A binder at this site on the addiction module toxin RelE had to satisfy two kinds of chemistry at once. Aromatic and aliphatic side chains offered surface to bury, but among them lay acids, lysines and backbone groups that would need polar partners once water was displaced.

The target sequence was: MRVEYDPDFLKQLKKLDVRIRNRFKKVIIIFSKDPNNSVLNNHKLKDEWVGYRSIDVTNDYRAIYEEVKVGNETFAYFSAFGTHEELYSSIN

The starting antibody Fv was: VH: EVQLVESGGGLVQPDGSLRLSCAVSGYSLKSPVRYNWIRQAPGKGLEWVASVNFLGSTTYNPSVKGRITISRDDSKNTFYLQMNSLRAEDTAVYYCARGSRELPPSILAVWGQGTLVTVSS VL: DIQLTQSPSSLSASVGDRVTITCRASQSLSQLVLDRLNWYQQKPGKAPKLLIYAASTLHSGVPSRFSGSGSGTDFTLTISSLQPEDFATYYCQQGYDPLFTFGQGTKVEIK

Every structure and binding effect described here was computed, and none was measured. Residues are numbered sequentially along each chain rather than by an antibody scheme. Antibody residues carry the label VH or VL, and unlabelled residues belong to the target. Each mutant was built on, and compared with, the best design so far, called the baseline.

The first mutant, VH R34K, changed a CDR-H1 arginine that formed a salt bridge with target D8. Computed binding stayed about level, and the arginine was kept. Lysine made the same bridge, suggesting that either cation could serve in this background.

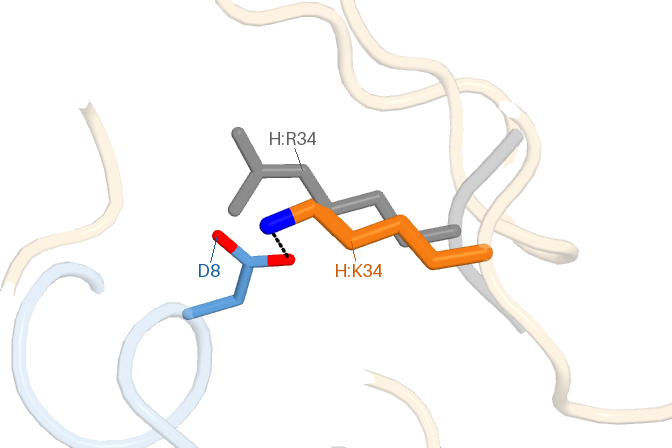
VH R34K is shown beside target D8, with the old side chain gray, the new one orange and the target blue. Dashes in these pictures mark polar contacts in a single prediction; the discussion ignores those that don't recur across predictions.

VL D97Y replaced a CDR-L3 aspartate that only grazed P7. The calculation disfavored it. Tyrosine lay against P7 and D8 and hydrogen-bonded to D8 and K11, but VH T59 lost its own bond to K11 and VH S106 left P7. The added contacts may have displaced more useful ones.

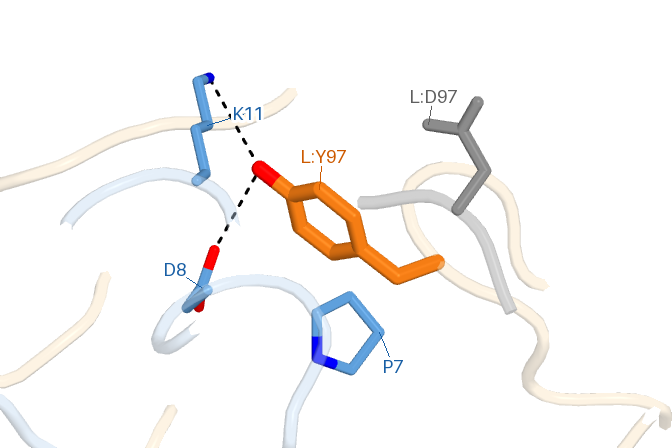
VL D97Y is shown with target P7, D8 and K11.

In CDR-H3, VH P105S exchanged a proline that rested against Y77. Computed binding went up, and this became the baseline. Serine hydrogen-bonded to D6, while VH P32 gained a backbone bond to Y52. Giving the target's acid a small donor was probably worth more than the proline's packing.

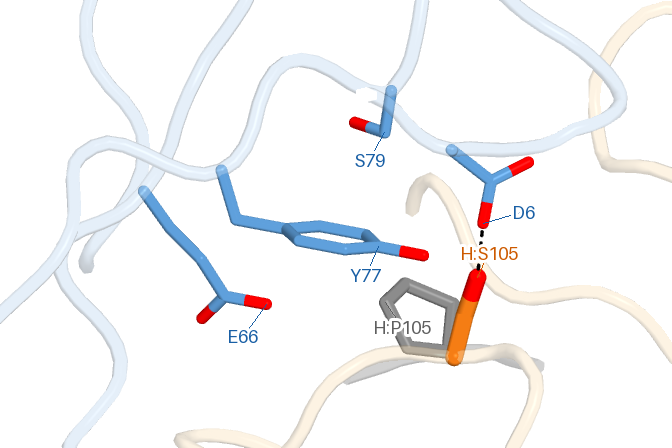
VH P105S is shown with target D6, E66, Y77 and S79.

The next mutant combined VH R34K, at the D8 salt bridge, with VL Q31F, where a CDR-L1 glutamine brushed E4, Y5 and L10. The predicted effect was negative. The bridge survived and phenylalanine settled against Y5 and L10, but VH S106 lost contact with P7. Neither substitution was tested alone on this baseline, so the cause remained open.

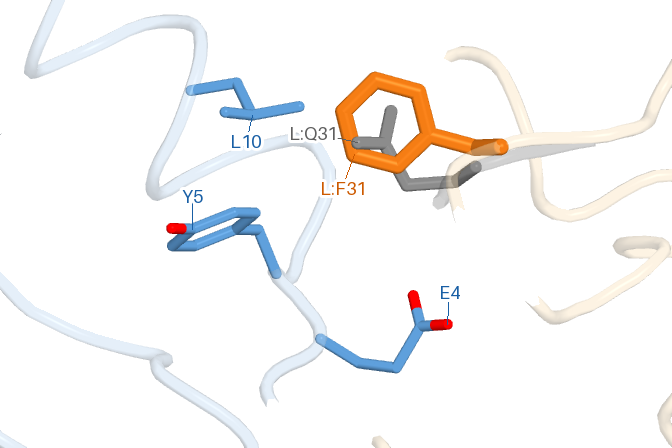
VL Q31F is shown with target E4, Y5 and L10.

VL A54T and VL D97I placed branched side chains at CDR-L2 and CDR-L3 positions that lightly touched V70 and P7, respectively. Computed binding went down sharply. The complex could not be modelled reliably, leaving no contacts from which to read a reason.

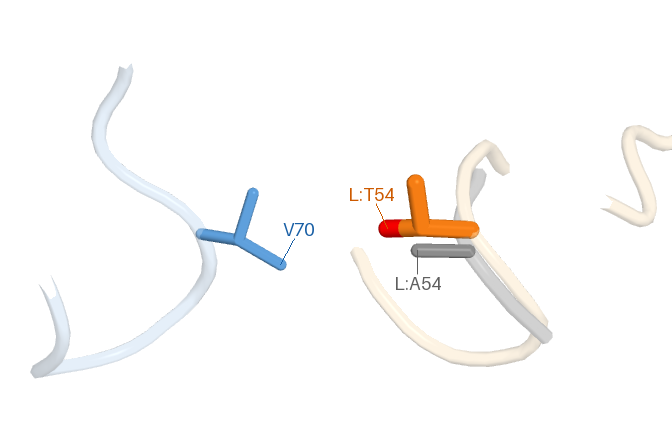
The site of VL A54T is shown with target V70.

VH S31Y enlarged a CDR-H1 serine at the edge of E48, while VL Y53N shortened a framework tyrosine lying against V70. The calculation strongly disfavored the pair. The new tyrosine leaned on E48, but the asparagine found no stable partner. Lost cover over V70 may have contributed, as may the added bulk in CDR-H1.

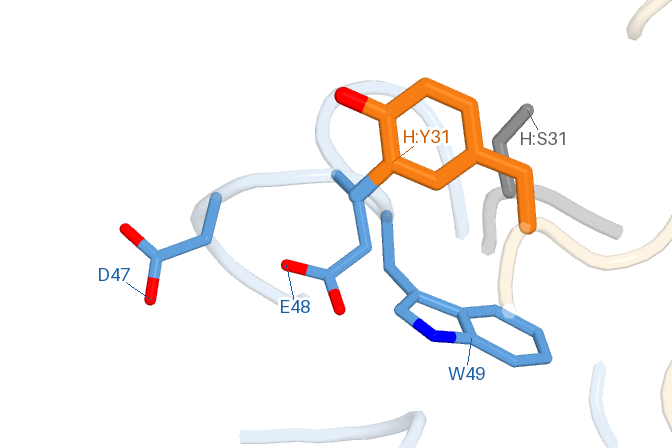
VH S31Y is shown with target D47, E48 and W49.

VH P32I came together with VL G95F. The CDR-H1 proline contacted W49 and Y52, with a backbone bond to the latter, and the CDR-L3 glycine scarcely reached P7. The predicted effect was positive, and both entered the baseline. Isoleucine touched W49 and Y52 and extended to I64, S79 and A80, whereas phenylalanine only skimmed P7 and Y77. The bond to D6 passed from VH S105 to VH S106. Better filling of a largely hydrophobic patch seemed the likeliest reason, although the substitutions were not separated.

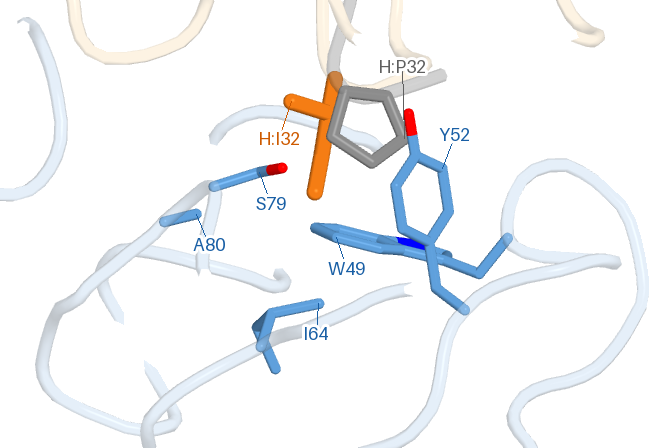
VH P32I is shown with target W49, Y52, I64, S79 and A80.

VH S106N altered the CDR-H3 serine now bonded to D6. Computed binding went down by a large margin. Asparagine bonded to both D6 and Y77, while VH T58 lost a backbone bond to K11 and VL Q31 left Y5. The longer side chain may have shifted the fit, but the contacts did not explain so large a drop.

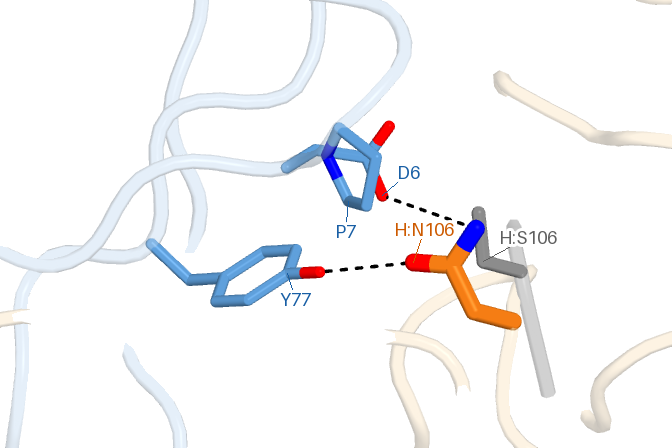
VH S106N is shown with target D6, P7 and Y77.

In CDR-H2, VH T59W replaced a threonine hydrogen-bonded to K11. This mutant was disfavored by the calculation. Tryptophan lay against D8, and K11 lost its bonds to both this position and the VH T58 backbone. A large ring beside an acid was probably poor compensation for leaving the lysine without those partners.

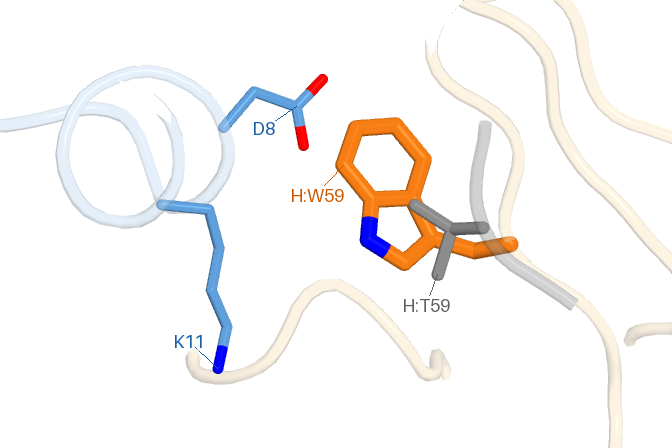
VH T59W is shown with target D8 and K11.

VL D97N removed the charge from the aspartate near P7. The predicted effect was roughly neutral, and the baseline stood. Asparagine made the same marginal contact. Set beside the tyrosine result, this suggested that size mattered more than charge here.

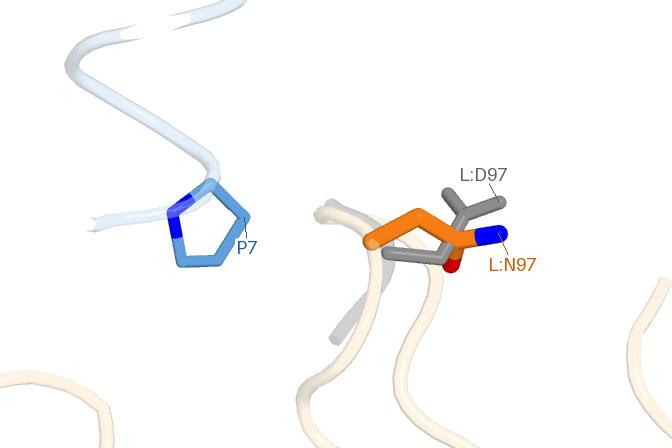
VL D97N is shown with target P7.

VH K30I changed a CDR-H1 lysine with no persistent contact in this baseline, and VL F95L changed the ring skimming P7 and Y77. The predicted effect was strongly negative. No dependable bound arrangement emerged, so the loss could not be traced to either position.

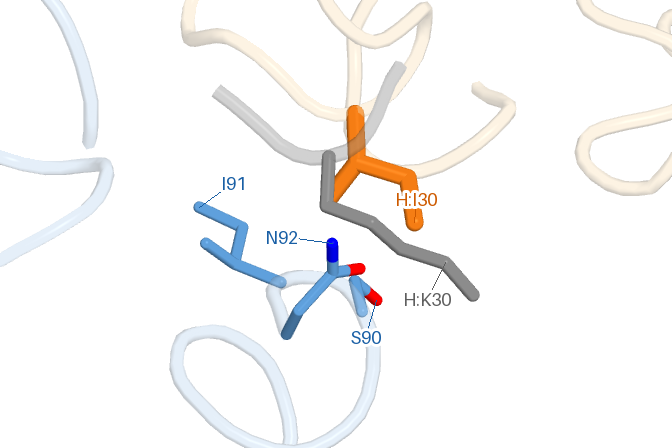
The site of VH K30I is shown with target S90, I91 and N92.

VL L32N and VL F95S made two hydrophobic residues polar: a CDR-L1 leucine lying against E4, and the same phenylalanine near P7 and Y77. The calculation favored this mutant, which became the baseline. Asparagine hydrogen-bonded to the V3 backbone, and serine stayed at the fringe of P7. Across the interface, VH L29 and VH K30 closed onto E48, the lysine adding a backbone-to-backbone bond. An amide plausibly suited the target's strand backbone better than leucine did, though the gain belonged to the pair.

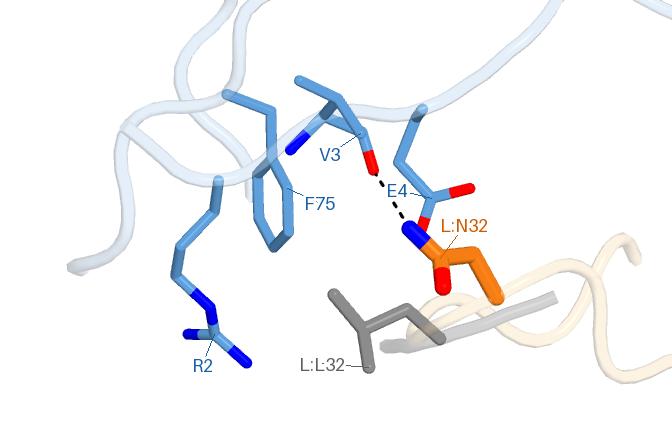
VL L32N is shown with target R2, V3, E4 and F75.

VH S31G trimmed the serine now brushing W49 and Y52, while VL Y53I replaced the tyrosine now bonded to the K69 backbone. Computed binding hardly moved, and neither was adopted. Glycine just reached W49, and isoleucine just reached V70. New CDR-L1 contacts with E4 and Y5 may have offset the losses at K69, E48 and W49.

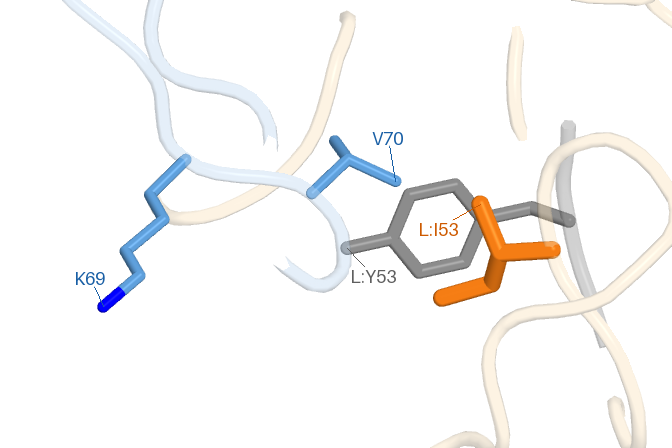
VL Y53I is shown with target K69 and V70.

VH R34K was then applied alone to the current baseline, where arginine still paired with D8. This time computed binding went down. Lysine kept the bridge, but VH L29 and VH K30 lost contacts with E48 and W49. Arginine may have supported the newer CDR-H1 arrangement, which would explain why a once neutral exchange now carried a cost.

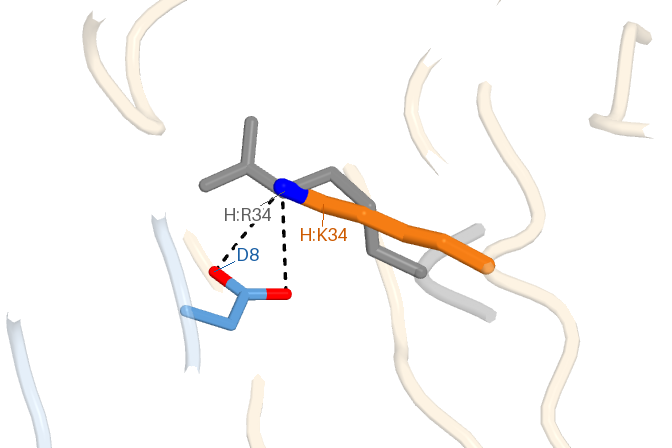
VH R34K is shown with target D8.

VH S31L and VH L55Y enlarged the serine near W49 and Y52 and a CDR-H2 leucine resting on L87. The predicted effect was negative. The new leucine met E48, W49 and I91, while tyrosine reached Q12 and A80 and bonded to the F81 backbone. However, VH L29 and VH K30 lost contacts with E48, so the extra bulk may have unseated CDR-H1.

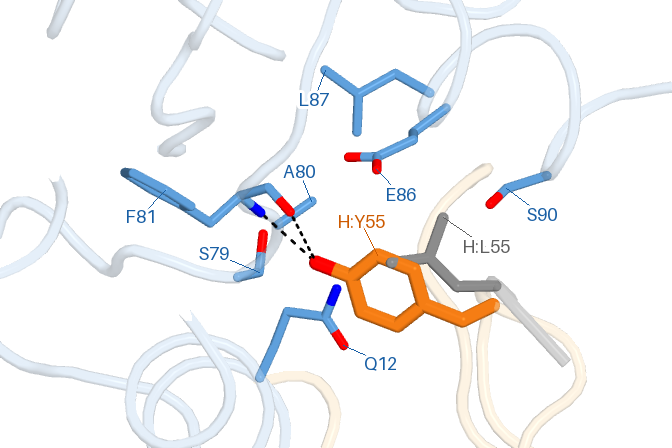
VH L55Y is shown with target residues including Q12, A80, F81 and L87.

VH K30S was paired with VH F54E. The lysine held E48 through a salt bridge and a backbone bond and touched W49 and I91, while the CDR-H2 phenylalanine covered W49, A80, L87 and S90. Computed binding went down. Serine merely grazed E48, glutamate retained only W49, and VH I32 lost its packing with Y52 and I64. Both the missing salt bridge and a charge placed on a hydrophobic patch were plausible causes.

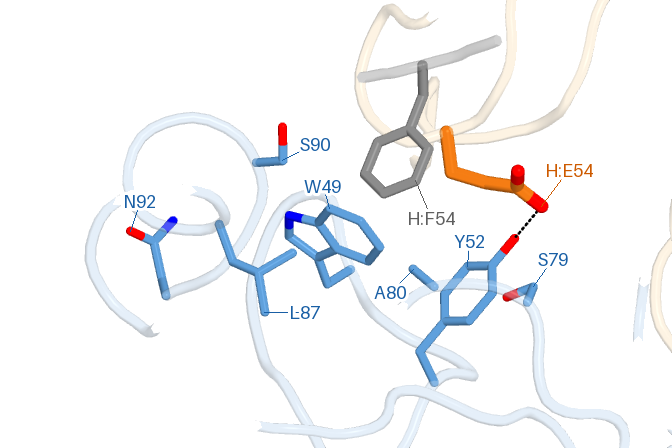
VH F54E is shown with target residues including W49, A80, L87 and S90.

VH R34K and VH S105P altered the partner of D8 and a serine that was again bonded to D6. The calculation disfavored the combination. Lysine kept the bridge, and proline lay against D6 and Y77 without the hydrogen bond. This fitted the earlier preference for serine, though the lysine alone had already been disfavored on this baseline.

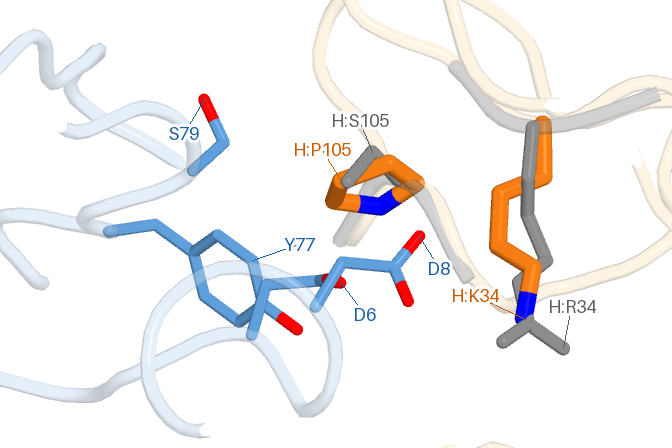
VH S105P and VH R34K are shown with target D6, D8, Y77 and S79.

VH K30R changed the lysine engaging E48, W49 and I91, and VH Y35S changed a CDR-H1 tyrosine with no lasting target contact. The predicted effect was negative. Arginine touched E48 and N92 and made a backbone bond to W49, but lacked the salt bridge, while serine stayed off the target. VH I32 and VH R101 also lost hydrogen bonds. Either the different cation or lost support from the tyrosine could have moved the loop.

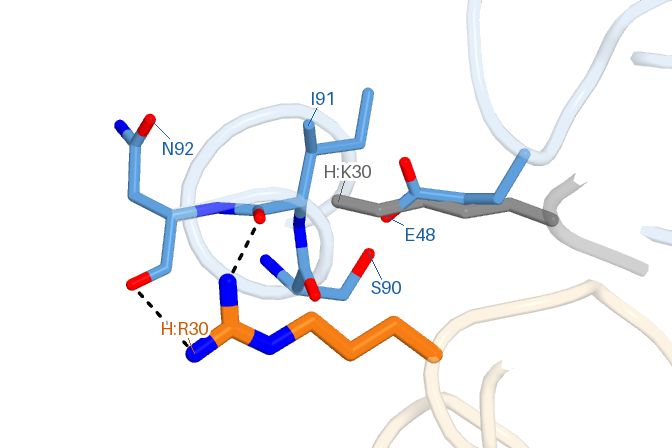
VH K30R is shown with target E48, S90, I91 and N92, with the old binder laid onto the new pose.

The best design overall was the baseline established by VL L32N and VL F95S. Relative to the start it carried VH P32I, VH P105S, VL L32N and VL G95S. Its computed binding was far higher, and its interface was predicted with confidence.

Its sequence was: VH: EVQLVESGGGLVQPDGSLRLSCAVSGYSLKSIVRYNWIRQAPGKGLEWVASVNFLGSTTYNPSVKGRITISRDDSKNTFYLQMNSLRAEDTAVYYCARGSRELPSSILAVWGQGTLVTVSS VL: DIQLTQSPSSLSASVGDRVTITCRASQSLSQNVLDRLNWYQQKPGKAPKLLIYAASTLHSGVPSRFSGSGSGTDFTLTISSLQPEDFATYYCQQSYDPLFTFGQGTKVEIK

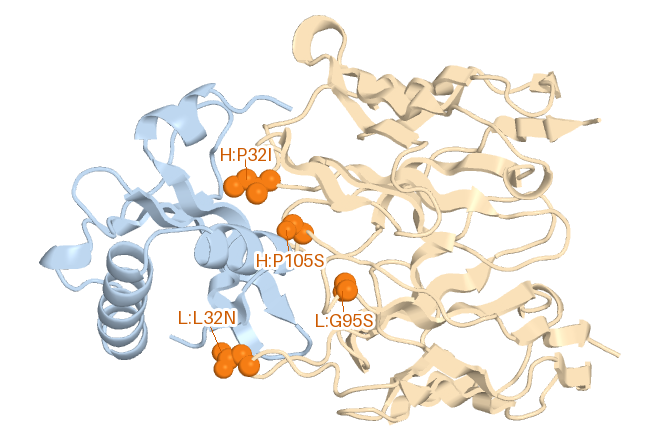
The final complex is shown with the target pale blue, the binder pale orange and the side chains that differ from the start as orange spheres.

Taken together, the predictions favored hydrophobic side chains where the target offered nonpolar surface. VH I32 and VH F54 covered the patch around W49 and A80, VH L55 met L87, VH P104 met V68 and Y77, and VL V33 and VL L34 lay against F75. For the charged groups, the favored design supplied matched partners: VH K30 for E48, VH R34 for D8, VL R36 for E4, VH T59 for K11, and the small hydroxyls of VH S105 and VH S106 for D6. VL N32, VL Y53 and VH R101 bonded to the target's backbone.

The calculation disfavored aromatic bulk at VH 59 and VL 97, asparagine at VH 106 and, in the best background, lysine at VH 34. Mutants that replaced VH K30 or VH F54, or enlarged VH S31, were also disfavored, though always with a second substitution present. Extra contacts alone were a poor guide, because predicted binding often fell when they came at the expense of existing hydrogen bonds.